User: What surface does this minibinder cover on its target, cytochrome-b5 reductase from Emiliania huxleyi?

Target: MTWHPFKYTPVSDNSVLGKFDLLIKRYDGGAVSQYLHALPIGAEVSFKHIKFNIKAQYPFAGKTTFTLIAAGTGIAPMYQALWKLMGTEGDNRKVTLIYGNKSPEDILLKEELDGWASRSAGRLKIVHVVGNQPDDPAPPGWADTPTYTAETGWVDEAKLKKHAFPPAEDTLVFVCGLPGMYAALCGPRNEKELKDGSTLQKLGYTADMVAKM

Starting binder: SDDDDEITIAAILKTKKGNKILVVIYIDNKGNEAVYAFLKKKGGSQFEPLPAEKIVSEYLDDIESVEFQ

Folding the sequences together gives this model.
């Protein structure tokens, strides 16, 4: 997939709404564009940090191991958690990140994540999973490095058995990605319970072990 | 369907001063929204969390380019 860089040339008297409207026009069809266009003239746009899952906030009391399962832009809440888990003095807890993308070129924050793992003395392990389809072949040169394990296809039961921390009262699993990832691994984002037949449920995780981000 | 109405927008904003801001915006099917922002200052080694309101108040007029993810 080839990205076409979007360059925003500022005009001398840009409104906040004009700049954010340009940011989101390429993905129009949703609530953000409608919200911005409904604002009164001269209104300021404010952003709130609103958590969609209130069960799991740093310091994650009672949890000692973390499996972060992300796809695509779902890395954002994971990176925020990693910032605290890996960057807080005295926190030595272990983390595995399992991060799914269509191709190596699509991996957002790859250099930052891999650098973190490299400096972690084994506390952070990263599994990069790439593929458009479950059975896609590995891209040319896609192989393990000192900073990550290379996998192909989708994040599935076999990869979770291999890489995730096992079910335990003191483990926490984060899930954030596309609707298909929630449906397969844990059930709908907005439901606390794990859906019967979902991968995490079948592997023995309970709702108290899983945060749907 | 209701489950498929969620919106995710991701972009890297580059400023004239050489800063980079990664912004990810989620809007769920109930109209709740979350914004994650991370700042990499010029010369910095990694992105760090940025309160999203600071994009508007401190960086927006300085943005030179936007690259959607």
């Amino acid at each position: 997939m080839t990205w076409h860089p979007f360059k925003y040339t500022p005009v001398s008297d840009n409104s906040v709404l004009g700049k954010f409207d340009l940011l989101i026009k390429r993905y129009d069809g949703g609530a953000v564009s409608q919200y911005l266009h409904a604002l009164p003239i001269g209104a300021e746009v404010s952003f709130k940090h609103i958590k969609f899952n209130i069960k799991a906030q740093y310091p994650f009391a009672g949890k000692t191991t973390f499996t972060l399962i992300a796809a695509g832009t779902g890395i954002a809440p994971m990176y925020q958690a990693l910032w605290k888990l890996m960057g807080t003095e005295g926190d030595n807890r272990k983390v595995t990140l399992i991060y799914g993308n269509k191709s190596p070129e699509d991996i957002l924050l790859k250099e930052e994540l891999d650098g973190w793992a490299s400096r972690s003395a084994g506390r952070l392990k990263i599994v990069h999973v790439v593929g458009n389809q479950p059975d896609d072949p590995a891209p040319p040169g896609w192989a393990d490095t000192p900073t990550y394990t290379a996998e192909t296809g989708w994040v599935d039961e076999a990869k979770l058995k291999k890489h995730a921390f096992p079910p335990a009262e003191d483990t926490l699993v984060f899930v954030c990605g596309l609707p298909g990832m929630y449906a397969a691994l844990c059930g709908p984002r907005n439901e606390k319970e794990l859906k019967d037949g979902s991968t995490l449920q079948k592997l023995g995780y309970t709702a108290d072990m899983v945060a749907k981000m | 369907s209701d489950d498929d109405d969620e919106i995710t927008i991701a972009a890297i904003l580059k400023t004239k001063k050489g800063n980079k801001i990664l912004v990810v915006i989620y809007i769920d099917n109930k109209g709740n929204e979350a914004v994650y922002a991370f700042l990499k200052k010029k010369g910095g080694s990694q992105f760090e969390p940025l309160p999203a309101e600071k994009i508007v108040s401190e960086y927006l007029d300085d943005i030179e380019s936007v690259e959607f993810q």

Expert: It covers a largely helical patch running from target Thr73 through Ala76, Pro77, Tyr79 and Gln80 to Trp83, with Leu109 nearby. The binder lays its strands and a loop over it and forms salt bridges to target Glu112 and Arg189. Every structure and outcome here is computed, with verdicts resting on predicted interface scores instead of measured affinities.

User: What comes of a trial with phenylalanine in place of both binder Tyr26 and Glu33?

Expert: This variant is predicted to bind more tightly and becomes the working design. Binder Tyr26 touches target Phe52 and hydrogen-bonds to the Thr73 backbone; without the hydroxyl, the ring settles against nonpolar target Pro77 and Cys176. Binder Phe33 meets target Asn14 and Leu17, whereas the glutamate hardly engages. The pose shifts, and either replacement could be responsible.

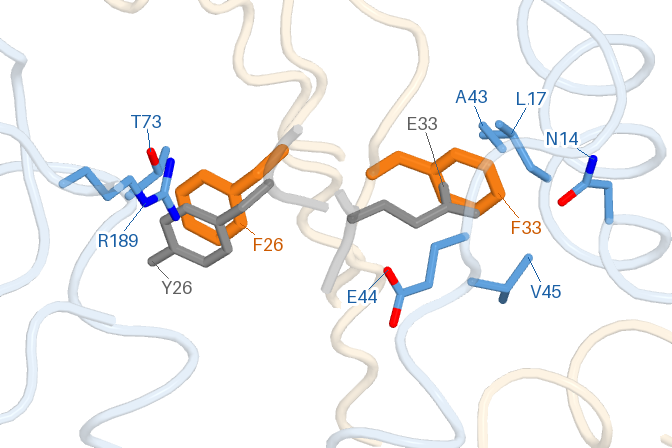
Phenylalanine in place of binder Tyr26 and Glu33, with old side chains gray, new ones orange and target residues, including Asn14, Leu17 and Thr73, blue. Throughout, dashed lines are the polar contacts of just the one model drawn; the description keeps to bonds found in a majority of the models.

User: And tryptophan in place of binder Phe38, with isoleucine in place of Phe47?

Expert: Computed binding goes down sharply. Binder Phe38 normally rests on target Ala76, Tyr79 and Gln80, and binder Phe47 lies by target Leu109. The variant has no reliable placement, so crowding by tryptophan or a poor fit of branched isoleucine remains a guess.

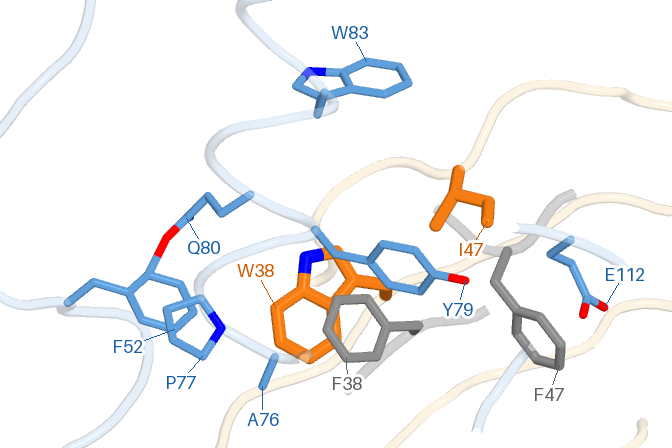
Tryptophan and isoleucine in place of binder Phe38 and Phe47, with target Ala76, Tyr79 and Gln80.

User: What about serine in place of binder Val24 and valine in place of Ile27?

Expert: The pair is computed to be unfavorable. Binder Val24 sits against target Ala76, which the small, polar serine only grazes, and contacts with target Phe20 and Leu23 disappear elsewhere. Binder position 27 has little target contact either way, so lost nonpolar packing at 24 seems the likelier cause.

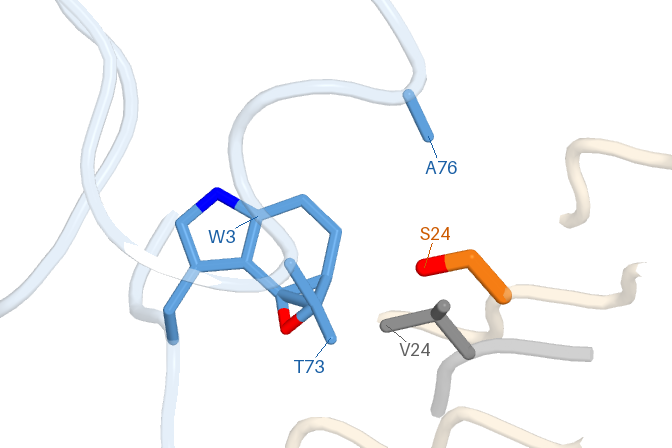
Serine in place of binder Val24, with target Thr73 and Ala76.

User: How do leucine in place of binder Glu6 and aspartate in place of Ala34 fare?

Expert: They are expected to enhance affinity, and both enter the working design. Binder Ala34 has no lasting contact, but aspartate forms salt bridges with target Lys55 and Arg189. Binder Leu6 gives up the glutamate's bridge to that arginine and leans against it instead. Together they may satisfy both its charge and its hydrocarbon stem.

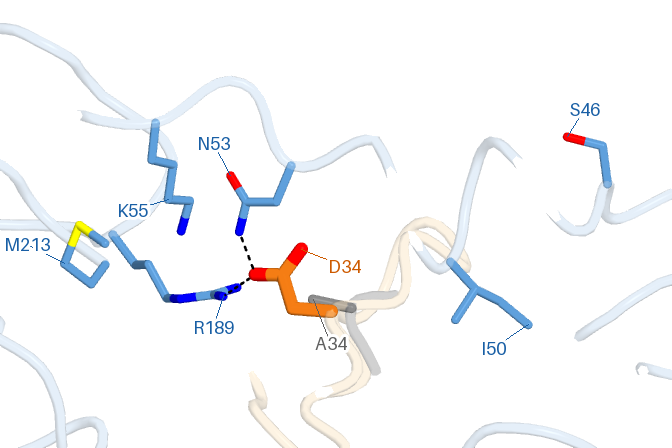
Aspartate in place of binder Ala34, with target Lys55 and Arg189.

User: What follows from valine in place of binder Ile7 and phenylalanine in place of Pro49?

Expert: The result is predicted to bind far more weakly. Binder position 7 loses target Tyr35. Binder Phe49 keeps proline's contact with target Trp83 and adds Gln80, but binder Gln46 leaves that tryptophan. Proline's rigidity may hold this loop in shape, though the trial cannot separate the replacements.

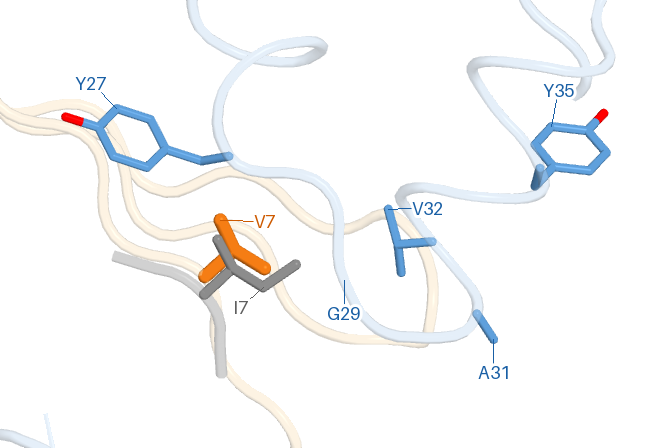
Valine in place of binder Ile7, with target Val32 and Tyr35.

User: And methionine in place of binder Phe47, with arginine in place of Leu60?

Expert: That combination is inferior by the score. Binder Met47 keeps the backbone hydrogen bond to target Tyr79 and loses the one to Glu112, while touching both residues and Leu109. Binder Arg60 trades leucine's packing against target Lys19 for a brush with Ser15. Losing either the ring or the leucine could matter.

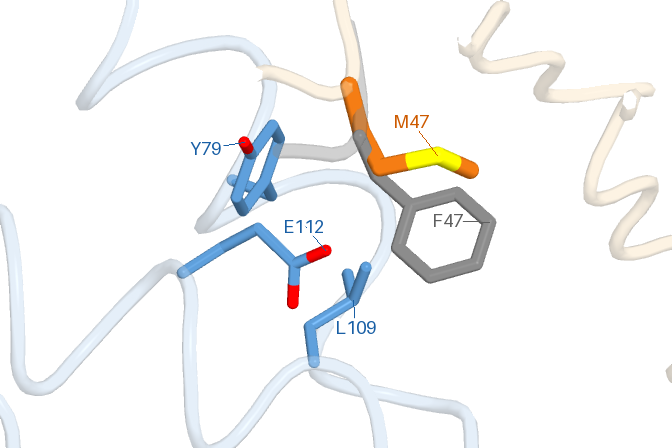
Methionine in place of binder Phe47, with target Tyr79, Leu109 and Glu112.

User: What about methionine in place of binder Val24, phenylalanine in place of Tyr36 and isoleucine in place of Pro49?

Expert: These are expected to reduce affinity. Binder Met24 reaches beyond target Ala76 to Thr73, Ile75 and Leu108, binder Phe36 keeps tyrosine's partners, and binder Ile49 adds target Gln80. However, the pose moves: binder Phe26 leaves target Pro77 and Cys176, and binder Asp34 loses its bridge to target Arg189. Added bulk may displace more useful contacts.

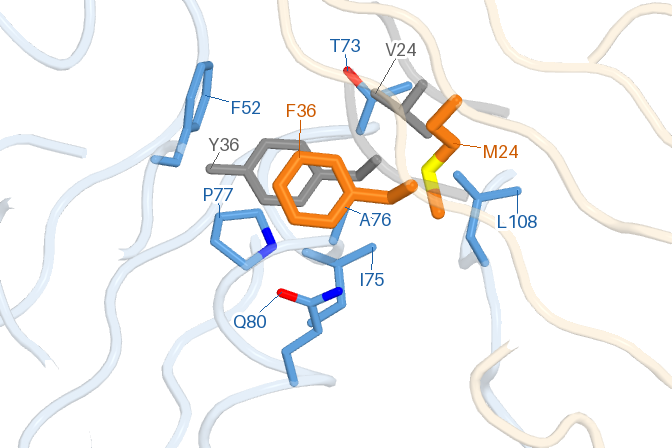
Methionine and phenylalanine in place of binder Val24 and Tyr36, with target Ile75, Ala76 and Pro77.

User: How does a trial go with isoleucine in place of binder Leu22 and tryptophan in place of Val66?

Expert: Computed binding is about level, so neither is kept. Binder Ile22 adds target Leu108 to the existing Leu109 contact, and binder Trp66 reaches target Leu23 where valine has no stable partner. The extra contacts do not explain the flat outcome.

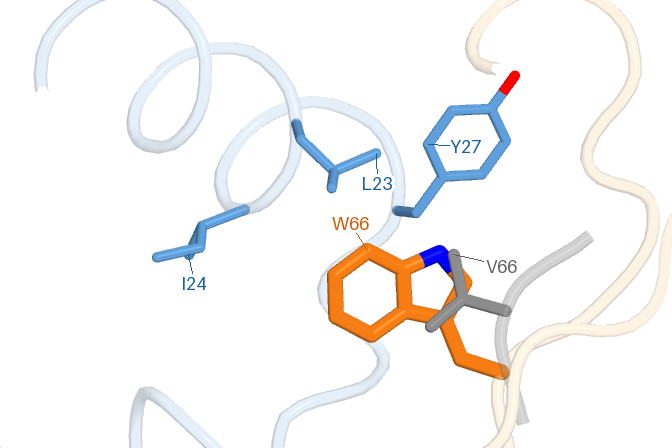
Tryptophan in place of binder Val66, with target Leu23, Ile24 and Tyr27.

User: And tyrosine in place of binder Leu6, with asparagine in place of Gln69?

Expert: This variant is predicted to bind more weakly. Binder Tyr6 abandons target Arg189 for Leu178, Pro179 and Tyr182, hydrogen-bonding to the Gly177 backbone, while binder Phe26 slips off target Pro77. Binder position 69 only skims target Leu108 in either form, so the tyrosine may be drawing the binder out of register.

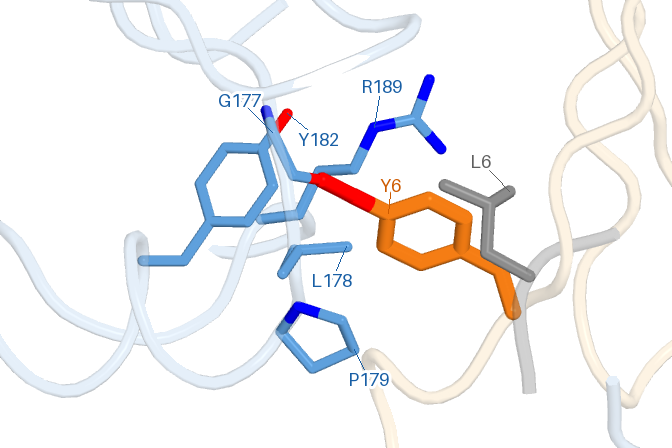
Tyrosine in place of binder Leu6, with target Gly177, Pro179, Tyr182 and Arg189.

User: What comes of phenylalanine in place of binder Asn29 and glutamate in place of Phe38?

Expert: They are computed to be strongly unfavorable, and no dependable pose emerges. In the working design, binder Asn29 makes a backbone hydrogen bond to target Tyr35, and binder Phe38 covers target Ala76, Tyr79 and Gln80. Burying a charge where that ring sits is plausibly costly, although position 29 may contribute.

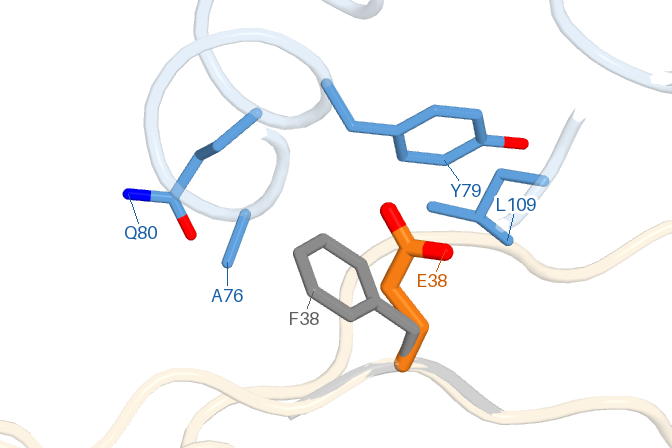
Glutamate in place of binder Phe38, overlaid on the working design's pose, with target Ala76, Tyr79 and Gln80.

User: What about histidine in place of binder Ser1, phenylalanine in place of Ile7 and tyrosine in place of Lys30?

Expert: Expected affinity hardly changes, and the working design stands. Binder His1 has no lasting contact, position 7 moves from target Tyr35 to Val32, and binder position 30 loses its backbone hydrogen bond to target Tyr35. Those Tyr35 contacts therefore seem dispensable or replaceable.

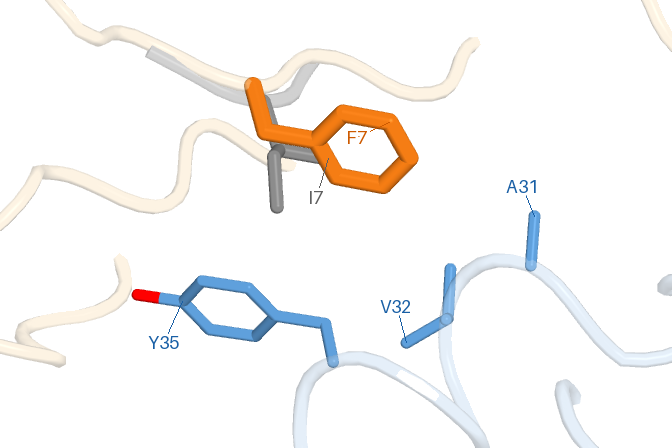
Phenylalanine in place of binder Ile7, with target Ala31, Val32 and Tyr35.

User: And tyrosine in place of binder Phe26, phenylalanine in place of Asp28 and glutamine in place of Asn32?

Expert: Computed binding goes down. Binder Tyr26 hydrogen-bonds to the backbone of target Thr73 and Gly74 but loses Pro77. Binder position 28 drops its backbone bond to target Tyr35, binder position 32 stays unengaged, and binder Leu6 leaves target Arg189. The hydroxyl's bonds may not repay the cost of burying it, though its effect is not isolated.

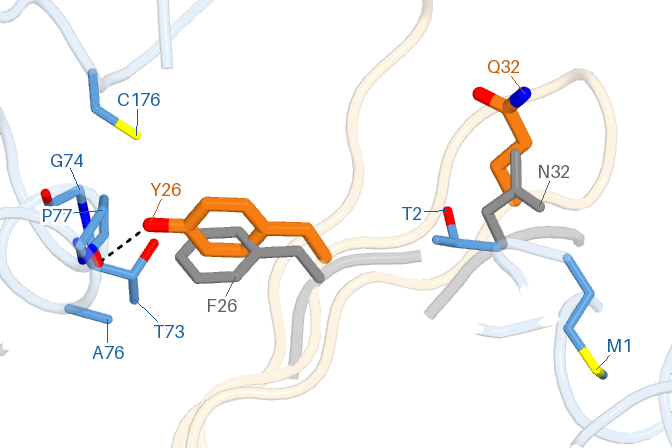
Tyrosine and glutamine in place of binder Phe26 and Asn32, with target Thr73, Gly74, Pro77 and Cys176.

User: How do methionine in place of binder Gln46, tyrosine in place of Phe47 and proline in place of Ala52 fare?

Expert: The variant is superior by the score and becomes the working design. Binder Gln46 touches target Trp83, while methionine also reaches Glu112 and Trp116, plausibly because a flexible nonpolar chain suits those rings. Binder Tyr47 lies against target Tyr79, Leu109 and Glu112, retaining the backbone bond to Tyr79 but not Glu112. Binder Pro52 makes no lasting contact. The credit belongs to the set.

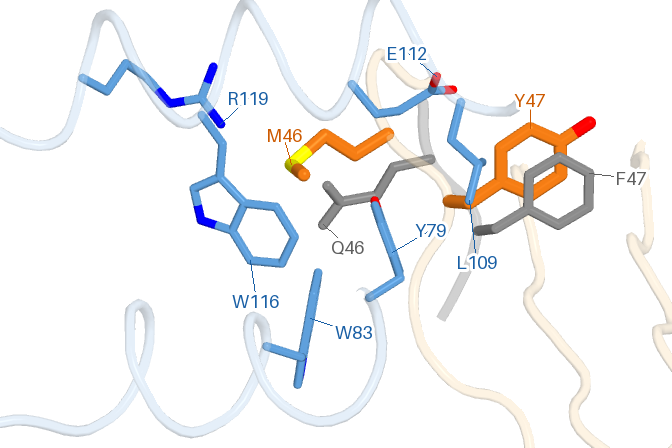
Methionine and tyrosine in place of binder Gln46 and Phe47, with target Tyr79, Trp83, Glu112 and Trp116.

User: What about arginine in place of binder Ile7 and leucine in place of Val66?

Expert: They are computed to be roughly neutral and are not retained. Binder position 7 has no stable target partner before or after, and binder Leu66 merely grazes target Leu23. Elsewhere, binder Thr8 gains a hydrogen bond to target Thr73 while binder Met46 loses target Trp83, perhaps offsetting each other.

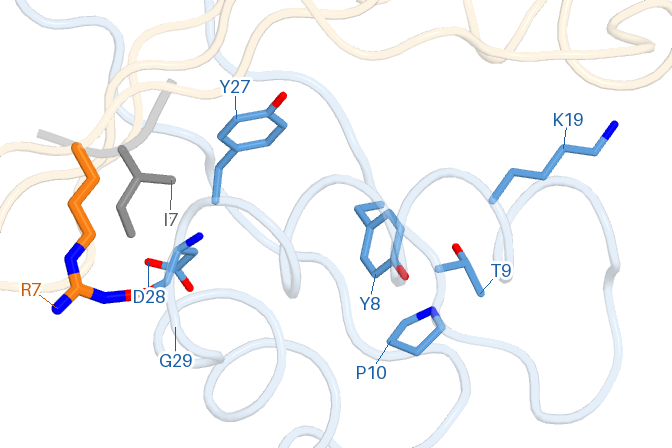
Arginine in place of binder Ile7, with target Tyr27, Asp28 and Gly29.

User: And methionine in place of binder Asp4, with valine in place of Leu60?

Expert: Predicted binding stays about the same, and neither is carried forward. Binder Asp4 only brushes target Pro179 and Pro188, and methionine finds no firm contact. Binder position 60 is unengaged either way, so there is probably little to gain or lose.

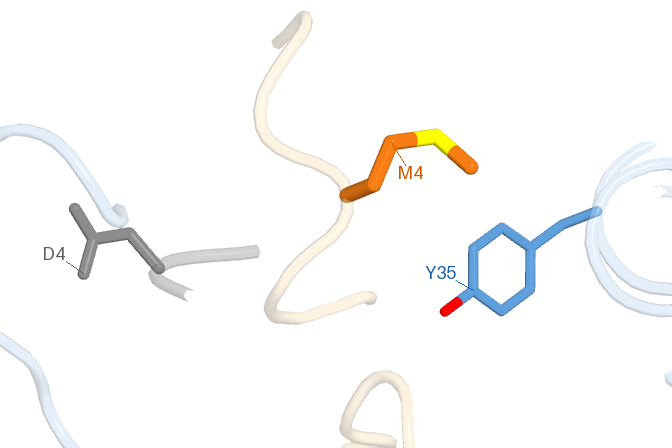
Methionine in place of binder Asp4, the old binder overlaid on the new pose, with target Tyr35.

User: Which design comes out best overall?

Expert: The one carrying binder Leu6, Phe26, Phe33, Asp34, Met46, Tyr47 and Pro52. It is predicted to bind far more tightly than the start, with a confidently modelled interface.

Final binder: SDDDDLITIAAILKTKKGNKILVVIFIDNKGNFDVYAFLKKKGGSMYEPLPPEKIVSEYLDDIESVEFQ

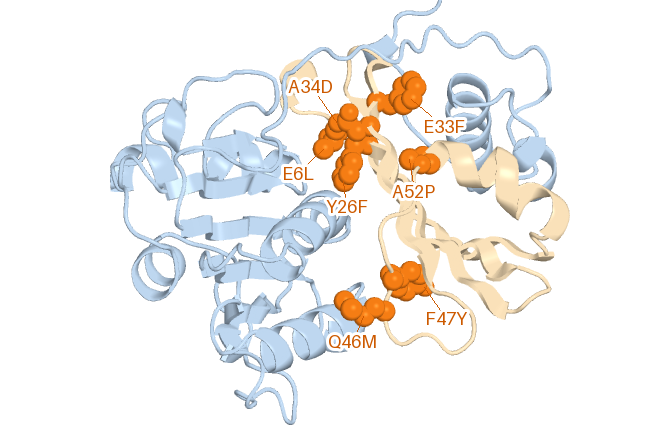
The whole final complex, with the target pale blue, the binder pale orange and side chains that differ from the start as orange spheres.

User: What does this target want from a binder?

Expert: The predictions favor nonpolar packing along the target helix from Thr73 to Gln80, supplied by compact Val24 and aromatic Phe26, Tyr36 and Phe38 on the binder. Binder Phe33 ends up against target Phe47, Lys48 and His49. Complementary charges flank this core: binder Asp34 pairs with target Lys55 and Arg189, with binder Leu6 alongside, and binder Lys40 pairs with target Glu112. In the binder's loop, flexible Met46, aromatic Tyr47 and rigid Pro49 cover target Tyr79, Trp83, Leu109 and Trp116.

Because the replacements come in groups, individual preferences are inferences. Within that limit, the predictions favor avoiding serine or methionine at binder position 24, tyrosine at 6 or 26, tryptophan or glutamate at 38, nonaromatic residues at 47, and bulky substitutes for proline at 49.